# Mutating a minibinder against a Mucilaginibacter DUF7684 family protein

The site on this DUF7684 family protein from Mucilaginibacter mixes many acidic side chains with a small hydrophobic patch. A binder has to cover the nonpolar surface while compensating any carboxylates it removes from water.

Target sequence: MEELGVINNRKLSYQKYATDINWEQAPPNSNWVAVVVVNDSNRSVLRELSNKLINSNACYVCCAGLQSELLHDMIDDEIVFREVDIENSHLPPFDIITTWDTNIDDALWYAVFTAKHDTEIIDVVVCSDTTNLDIEERVRILKEPIK

Starting binder, a helical design of 75 residues: DLFEELVEQLRLLFSGSPRRDEARPAIISILRELVARGEASTEAFDARVAGFDARTRALFVRAFERRLRSVRRRQ

Here is the predicted structure of the unmutated complex.
Amino acid sequence: MEELGVINNRKLSYQKYATDINWEQAPPNSNWVAVVVVNDSNRSVLRELSNKLINSNACYVCCAGLQSELLHDMIDDEIVFREVDIENSHLPPFDIITTWDTNIDDALWYAVFTAKHDTEIIDVVVCSDTTNLDIEERVRILKEPIK
Amino acid sequence: DLFEELVEQLRLLFSGSPRRDEARPAIISILRELVARGEASTEAFDARVAGFDARTRALFVRAFERRLRSVRRRQ
Repeated sequence: MEELGVINNRKLSYQKYATDINWEQAPPNSNWVAVVVVNDSNRSVLRELSNKLINSNACYVCCAGLQSELLHDMIDDEIVFREVDIENSHLPPFDIITTWDTNIDDALWYAVFTAKHDTEIIDVVVCSDTTNLDIEERVRILKEPIK
Repeated sequence: DLFEELVEQLRLLFSGSPRRDEARPAIISILRELVARGEASTEAFDARVAGFDARTRALFVRAFERRLRSVRRRQ
């Protein structure tokens, strides 16, 4: 996981998605926001992402990119399914808030400056299905005080 | 009847059908219309599905509540 600095008292990190990511054994702080960029993932990858995000106790999931609404809806479906099957499924001890936005920069801004949760948000993890995210440039733009 | 249409789409959503992907946008569209009509009541929907088995009823009511929250957040 690559550290990107601290903005708005939230520690930003980046990780390219891979099926061997193990957030469940070494998760970010339990008060973390995921910005999940999905543009060209198959349904099995999206389902795996949904499960990993819930299992690792993300408190806020900001879905971004071309498949953001689809991933958002899949995460919501899985949360609901687990709520009625609690004895066989993991759910964190808080409400998971989910959003989506096709614009990646807007989703990132929202996660850093706008997202609020009953738990104090201290970590923002950016995860992407693509290597061409140019995350350093997007973070540099985010740090600019005036457009 | 928007509640009946919603039940049909929720049944499709939680099935193994390859058509379940069609259910997601349909559910959102129905919920937006319920909100516009002032009829988006979780209690009313729960009453409509009261005849279902307990697990299915819980699933549909929680899906209604969570999706309705998402619809209202986007307004």

All structures and outcomes here are computed predictions, and none has been measured. Mutations are always in the binder.

## Design 1: L to F at position 59, S to A at 70, R to K at 74

Binder L59 rests on target V80, F81 and V84, while S70 hydrogen-bonds to target H72 and R74 engages target W100. The combination is predicted to be neutral, and the start remains the running best. F59 loses target F81 and A70 loses the hydrogen bond, but K74 preserves the original contacts. These positions appear to allow some variation.

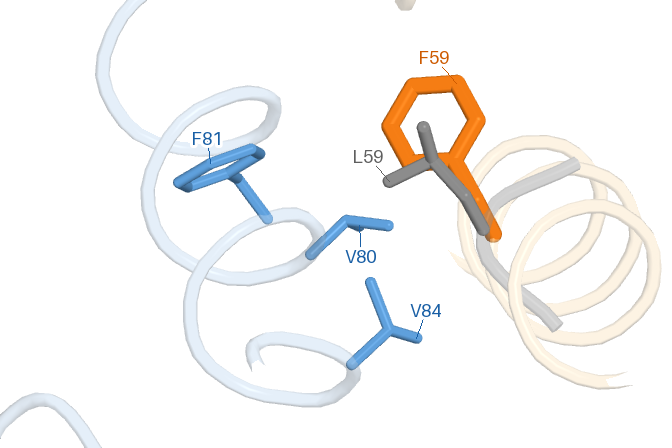
L to F at position 59, with the old side chain gray, the new one orange, and target V80, F81 and V84 blue. Each close-up shows one of several predicted models, with close polar atoms joined by dashes; only those that persist from model to model count as bonds in the text.

## Design 2: D to L at position 21, R to Y at 24

Binder D21 and R24 form salt bridges with target R43 and D77, respectively. Predicted binding is weaker. The binder cannot be placed reliably, so blaming the lost charge pairs is an inference.

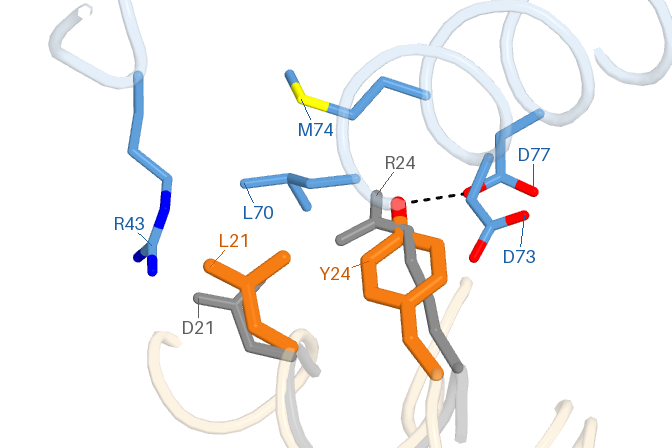
D to L at position 21 and R to Y at 24, near target R43, D73 and D77.

## Design 3: S to N at position 70

Binder S70 hydrogen-bonds to target H72. The mutation is predicted to be tolerated, without gain, and is not kept. N70 lies against H72 and hydrogen-bonds to target D76, perhaps an even trade.

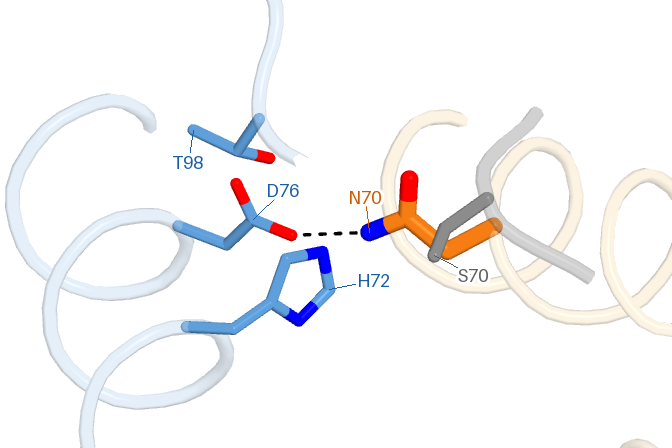
S to N at position 70, with target H72, D76 and T98.

## Design 4: L to Q at position 59

Binder L59 covers target V80, F81 and V84. This change is expected to hurt. Q59 retains only V84, although binder F14 and A63 now reach V80. A polar amide probably suits this hydrophobic patch poorly.

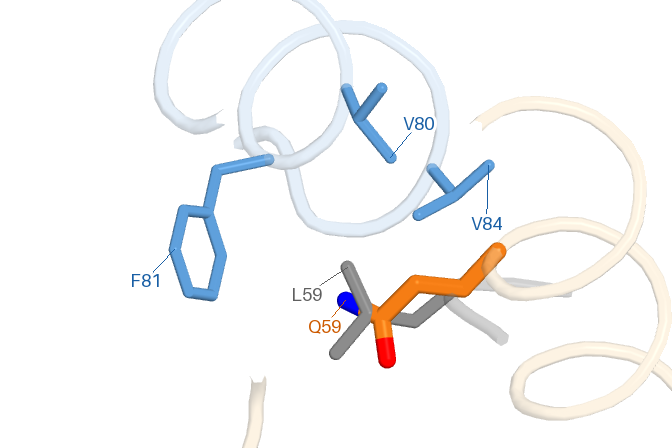
L to Q at position 59, beside target V80, F81 and V84.

## Design 5: R to N at position 69, R to E at 74

Binder R69 pairs with target D95, and R74 contacts target W100. Together the mutations are computed to be unfavorable. No dependable pose emerges, but removing two positive charges and adding a negative one plausibly reduces attraction to an acidic surface.

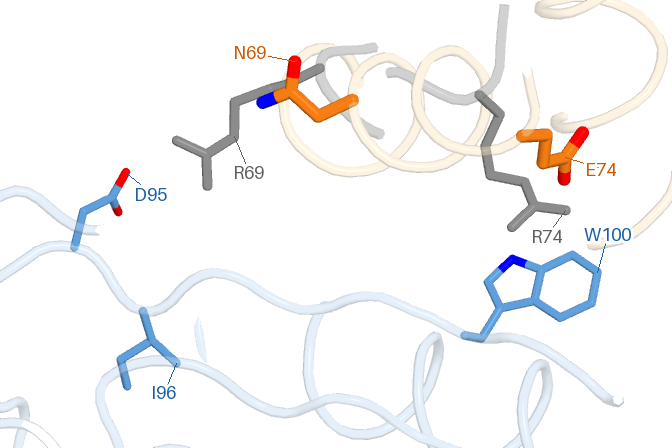
R to N at position 69 and R to E at 74, with target D95, I96 and W100.

## Design 6: R to P at position 24, R to Y at 55 and 69

Binder R24 and R69 pair with target D77 and D95, while R55 only grazes target F81, V84 and D85. Predicted binding is much weaker, and the placement is uncertain. Proline may disrupt helix 2, an effect inseparable here from the loss of three arginines.

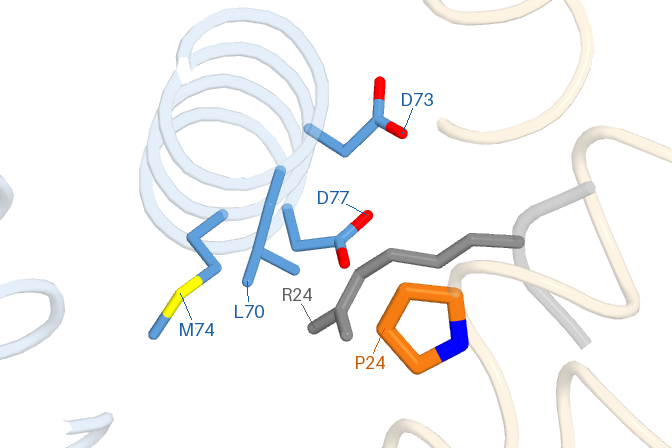
R to P at position 24, near target L70, D73, M74 and D77.

## Design 7: R to F at position 66

Binder R66 lies across target I79 and V80, forms salt bridges with target D76 and D95, and hydrogen-bonds to the target's I96 backbone. The mutation is predicted to be highly damaging. The new contacts are unresolved, but phenylalanine offers neither charge nor a side-chain hydrogen-bond donor, which likely explains the loss.

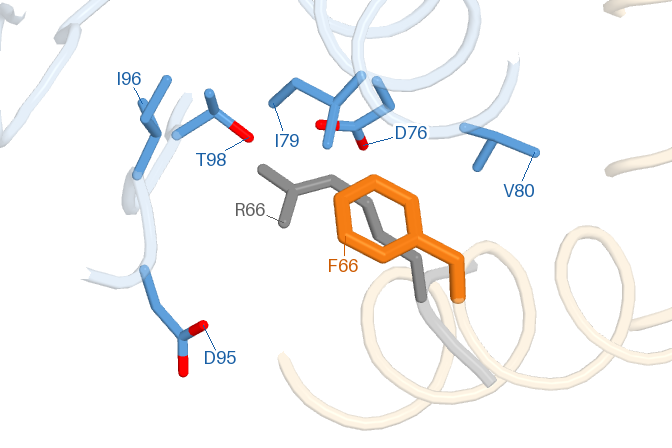
R to F at position 66, among target D76, I79, V80, D95 and I96.

## Design 8: F to A at position 14

Binder F14 sits against target F81. Truncation is predicted to be deleterious and leaves the pose uncertain. Alanine is probably too short to replace the contact between the two aromatic residues.

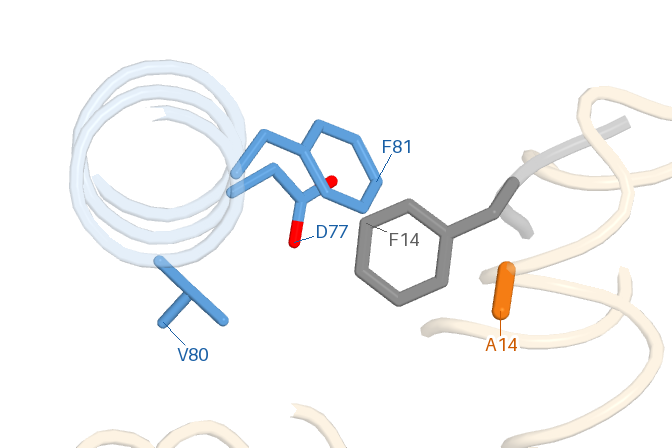
F to A at position 14, with target D77, V80 and F81.

## Design 9: R to A at position 62, R to T at 67, R to Q at 74

Binder R62 pairs with target E83, R67 pairs with target D73 and D77, and R74 contacts target W100. The set is expected to hurt badly. No reliable complex results; the lost salt bridges are a plausible cause, though no mutation is isolated.

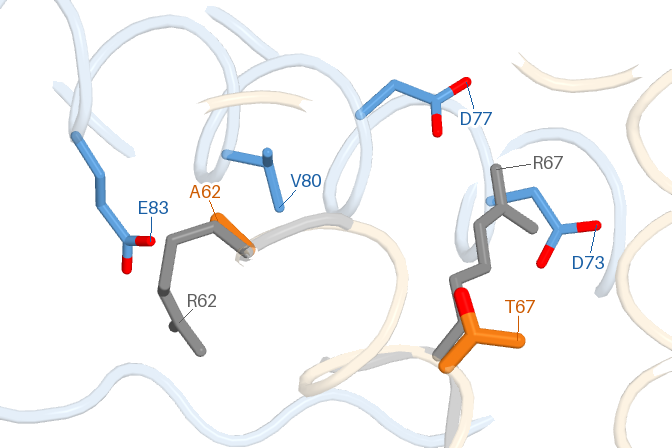
R to A at position 62 and R to T at 67, overlaid on the earlier pose near target D73, D77 and E83.

## Design 10: L to I at position 13, F to L at 14, A to P at 58

Binder L13, F14 and A58 touch target D77, F81 and V84, respectively. The combination is computed to be strongly unfavorable, with no trustworthy pose. Proline may distort helix 4, and the other mutations may alter the fit of helix 1.

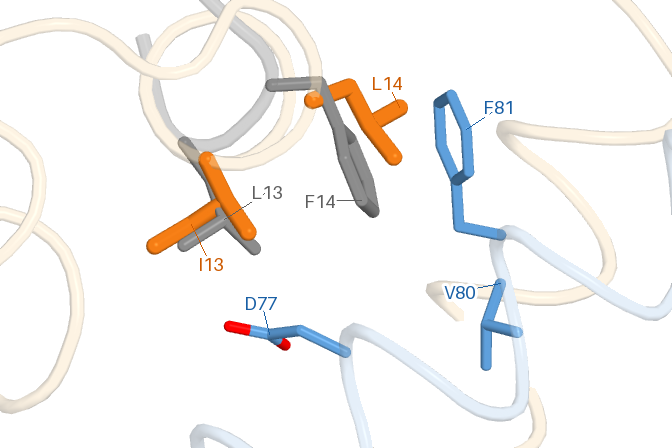
L to I at position 13 and F to L at 14, overlaid on the earlier pose near target D77, V80 and F81.

## Design 11: L to V at position 59

Binder L59 spans target V80, F81 and V84. With valine, predicted binding is weaker and the placement doubtful. Hydrophobicity alone seems insufficient, since valine has less reach than leucine and is less suited to a helix.

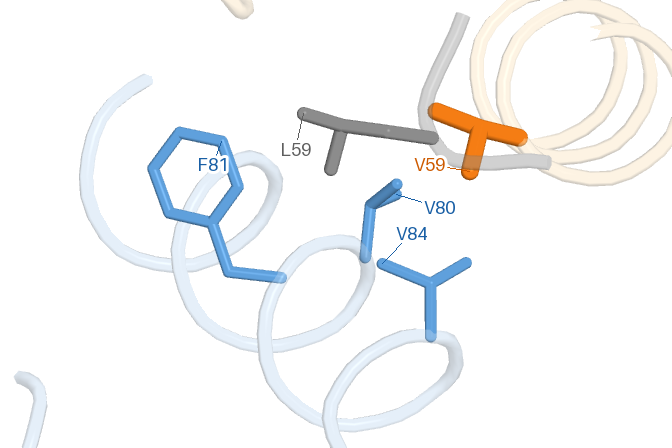
L to V at position 59, facing target V80, F81 and V84.

## Design 12: L to F at position 59, R to E at 69

Binder L59 covers the hydrophobic patch, and R69 pairs with target D95. The pair of mutations is predicted to be deleterious, and the contacts are uncertain. Because F59 is tolerated in design 1, charge reversal beside D95 is the likelier cause.

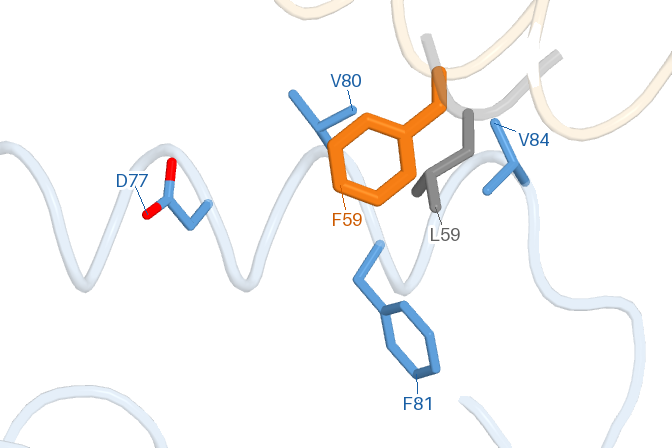
L to F at position 59, with target D77, V80, F81 and V84.

## Design 13: L to W at position 13

Binder L13 rests against target D77. The mutation is predicted to be beneficial, and this design becomes the running best. W13 contacts target D73 and D77 and hydrogen-bonds to D77, while binder R24 switches its salt bridge from D77 to D73. The indole likely helps by combining a broad surface with an NH donor, which leucine lacks.

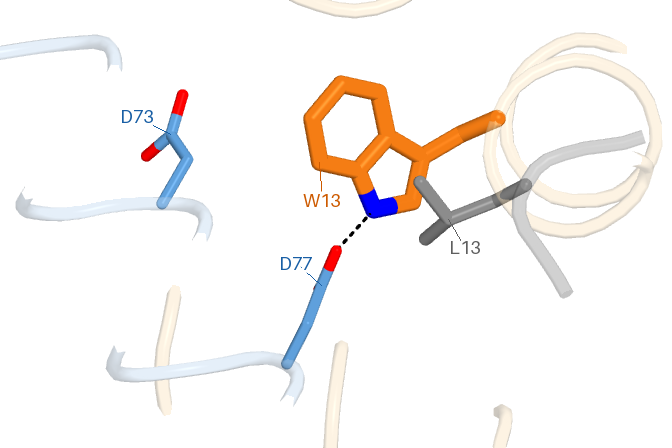
L to W at position 13, beside target D73 and D77.

## Design 14: R to V at position 55, R to G at 66

Binder R55 now touches target V84, and R66 retains its network around target D76 and D95. Predicted binding is far weaker, with no settled pose. Design 7 points to the loss of R66, and glycine may also loosen the helix.

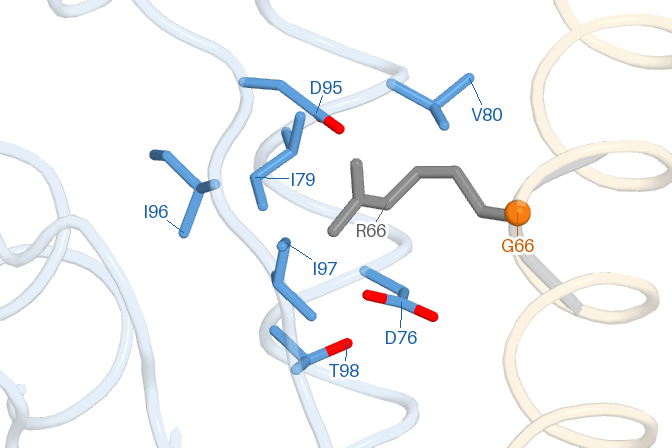
R to G at position 66, overlaid on the earlier pose among target D76, V80, D95 and I96.

## Design 15: I to N at position 28, R to Q at 74

Binder I28 scarcely reaches target E69, while R74 lies against target W100 and hydrogen-bonds to its backbone. The mutations are predicted to be advantageous, and both join W13 in the running best. N28 hydrogen-bonds to target E69 and D73, and Q74 preserves the W100 contacts without a charge. The new polar contacts may explain the gain, but neither mutation is tested alone.

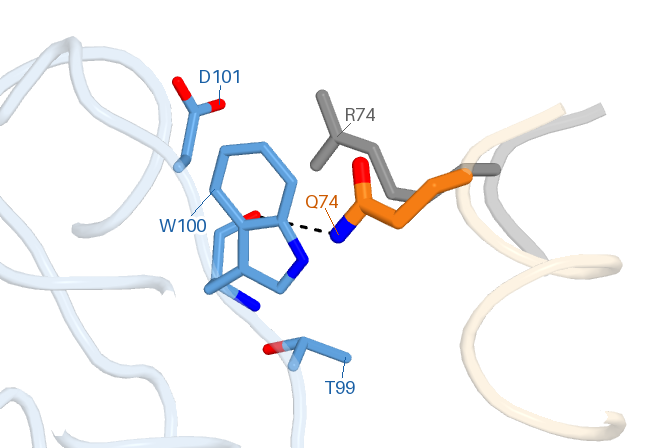
R to Q at position 74, with target T99, W100 and D101.

## Design 16: R to L at position 55

In the running best, binder R55 only brushes target V84 and D85. Leucine is predicted to be neutral and is not carried forward. L55 settles against V84, but this contact may be too peripheral to matter.

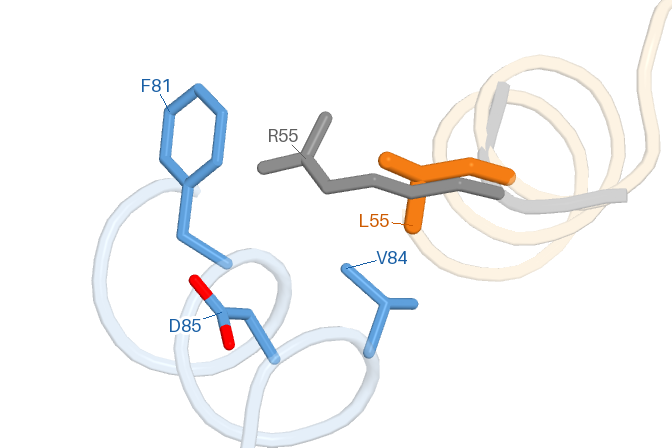
R to L at position 55, near target F81, V84 and D85.

## Design 17: A to E at position 54, A to L at 63, S to N at 70

Binder A54 has no consistent target contact, A63 hardly reaches target V80, and S70 hydrogen-bonds to target H72. Predicted binding is much stronger, and all three mutations enter the running best.

L63 now rests on V80, N70 both touches and hydrogen-bonds to H72, and E54 finds no steady partner. Binder W13 and R20 replace F14 against target F81, and binder R24 regains target D77. Since N70 alone is neutral in design 3, fuller hydrophobic coverage by L63 is a reasonable but unproven explanation.

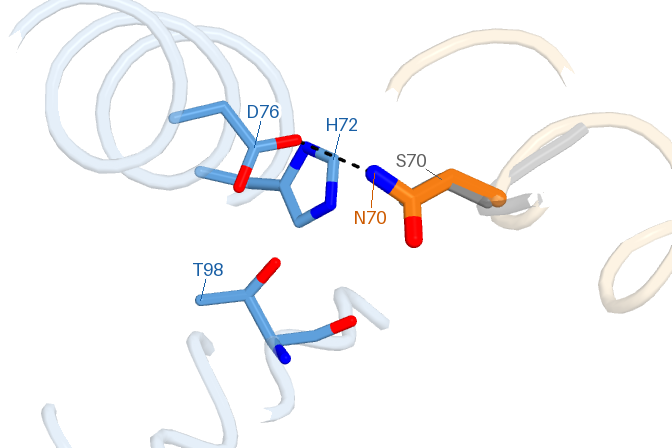
S to N at position 70, beside target H72, D76 and T98.

## Design 18: R to N at position 24, R to I at 69, R to T at 73

Binder R24 and R69 pair with target D77 and D95, and R73 leans on target T99. The set is predicted to be severely damaging and is not kept. N24 hydrogen-bonds to target D73, I69 and T73 make no lasting contact, and binder W13 shifts toward target R43 and M74. A neutral hydrogen bond apparently cannot make up for the lost salt bridges and packing.

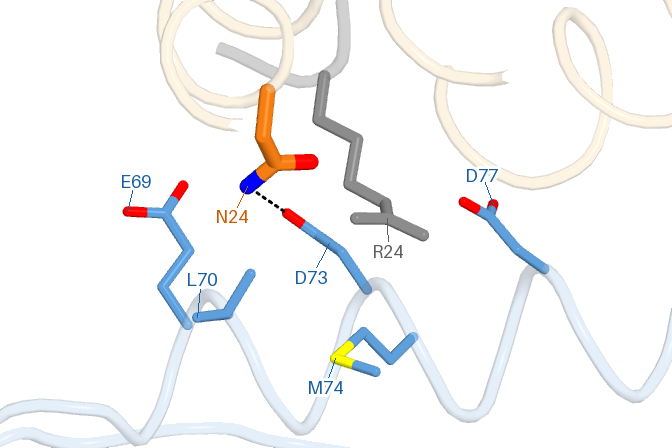
R to N at position 24, near target L70, D73, M74 and D77.

## The final design and what the target wants

The overall best is design 17, with far stronger predicted binding than the start and a confidently modelled interface. Its new residues are W13, N28, E54, L63, N70 and Q74.

Final sequence: DLFEELVEQLRLWFSGSPRRDEARPAINSILRELVARGEASTEAFDARVAGFDERTRALFVRLFERRLRNVRRQQ

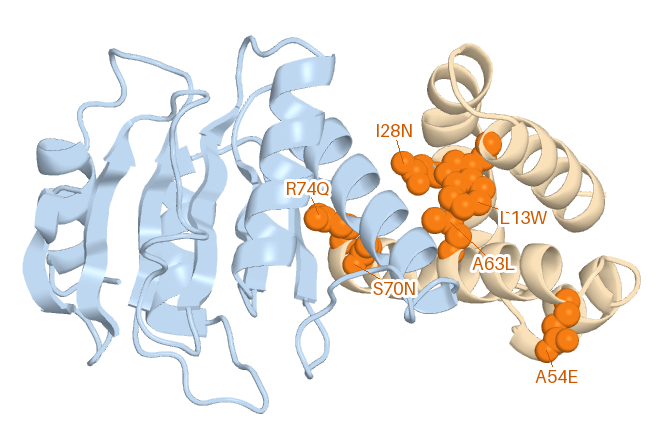
The final complex, with the target pale blue, the binder pale orange, and side chains that differ from the start as orange spheres.

The predictions favor arginines facing the target's carboxylates. The clearest case is binder R66, which links target D76, D95 and the I96 backbone. Binder R24, R62, R67 and R69 add salt bridges, although the evidence for them comes from combined mutations. Neutral donors complement these charges, with binder W13 reaching target D77 and N28 reaching target E69 and D73.

Over target V80, F81 and V84, the predictions favor sizeable hydrophobic side chains, as in binder L59 and L63. Binder positions 55, 70 and 74 appear more permissive, with lysine or glutamine at 74 preserving the contact with target W100.

The predictions argue against replacing R66, putting glutamine or valine at 59, and shrinking F14 while it covers target F81. With less certainty, they also disfavor acidic residues at binder positions 69 and 74, and proline or glycine within the interface helices.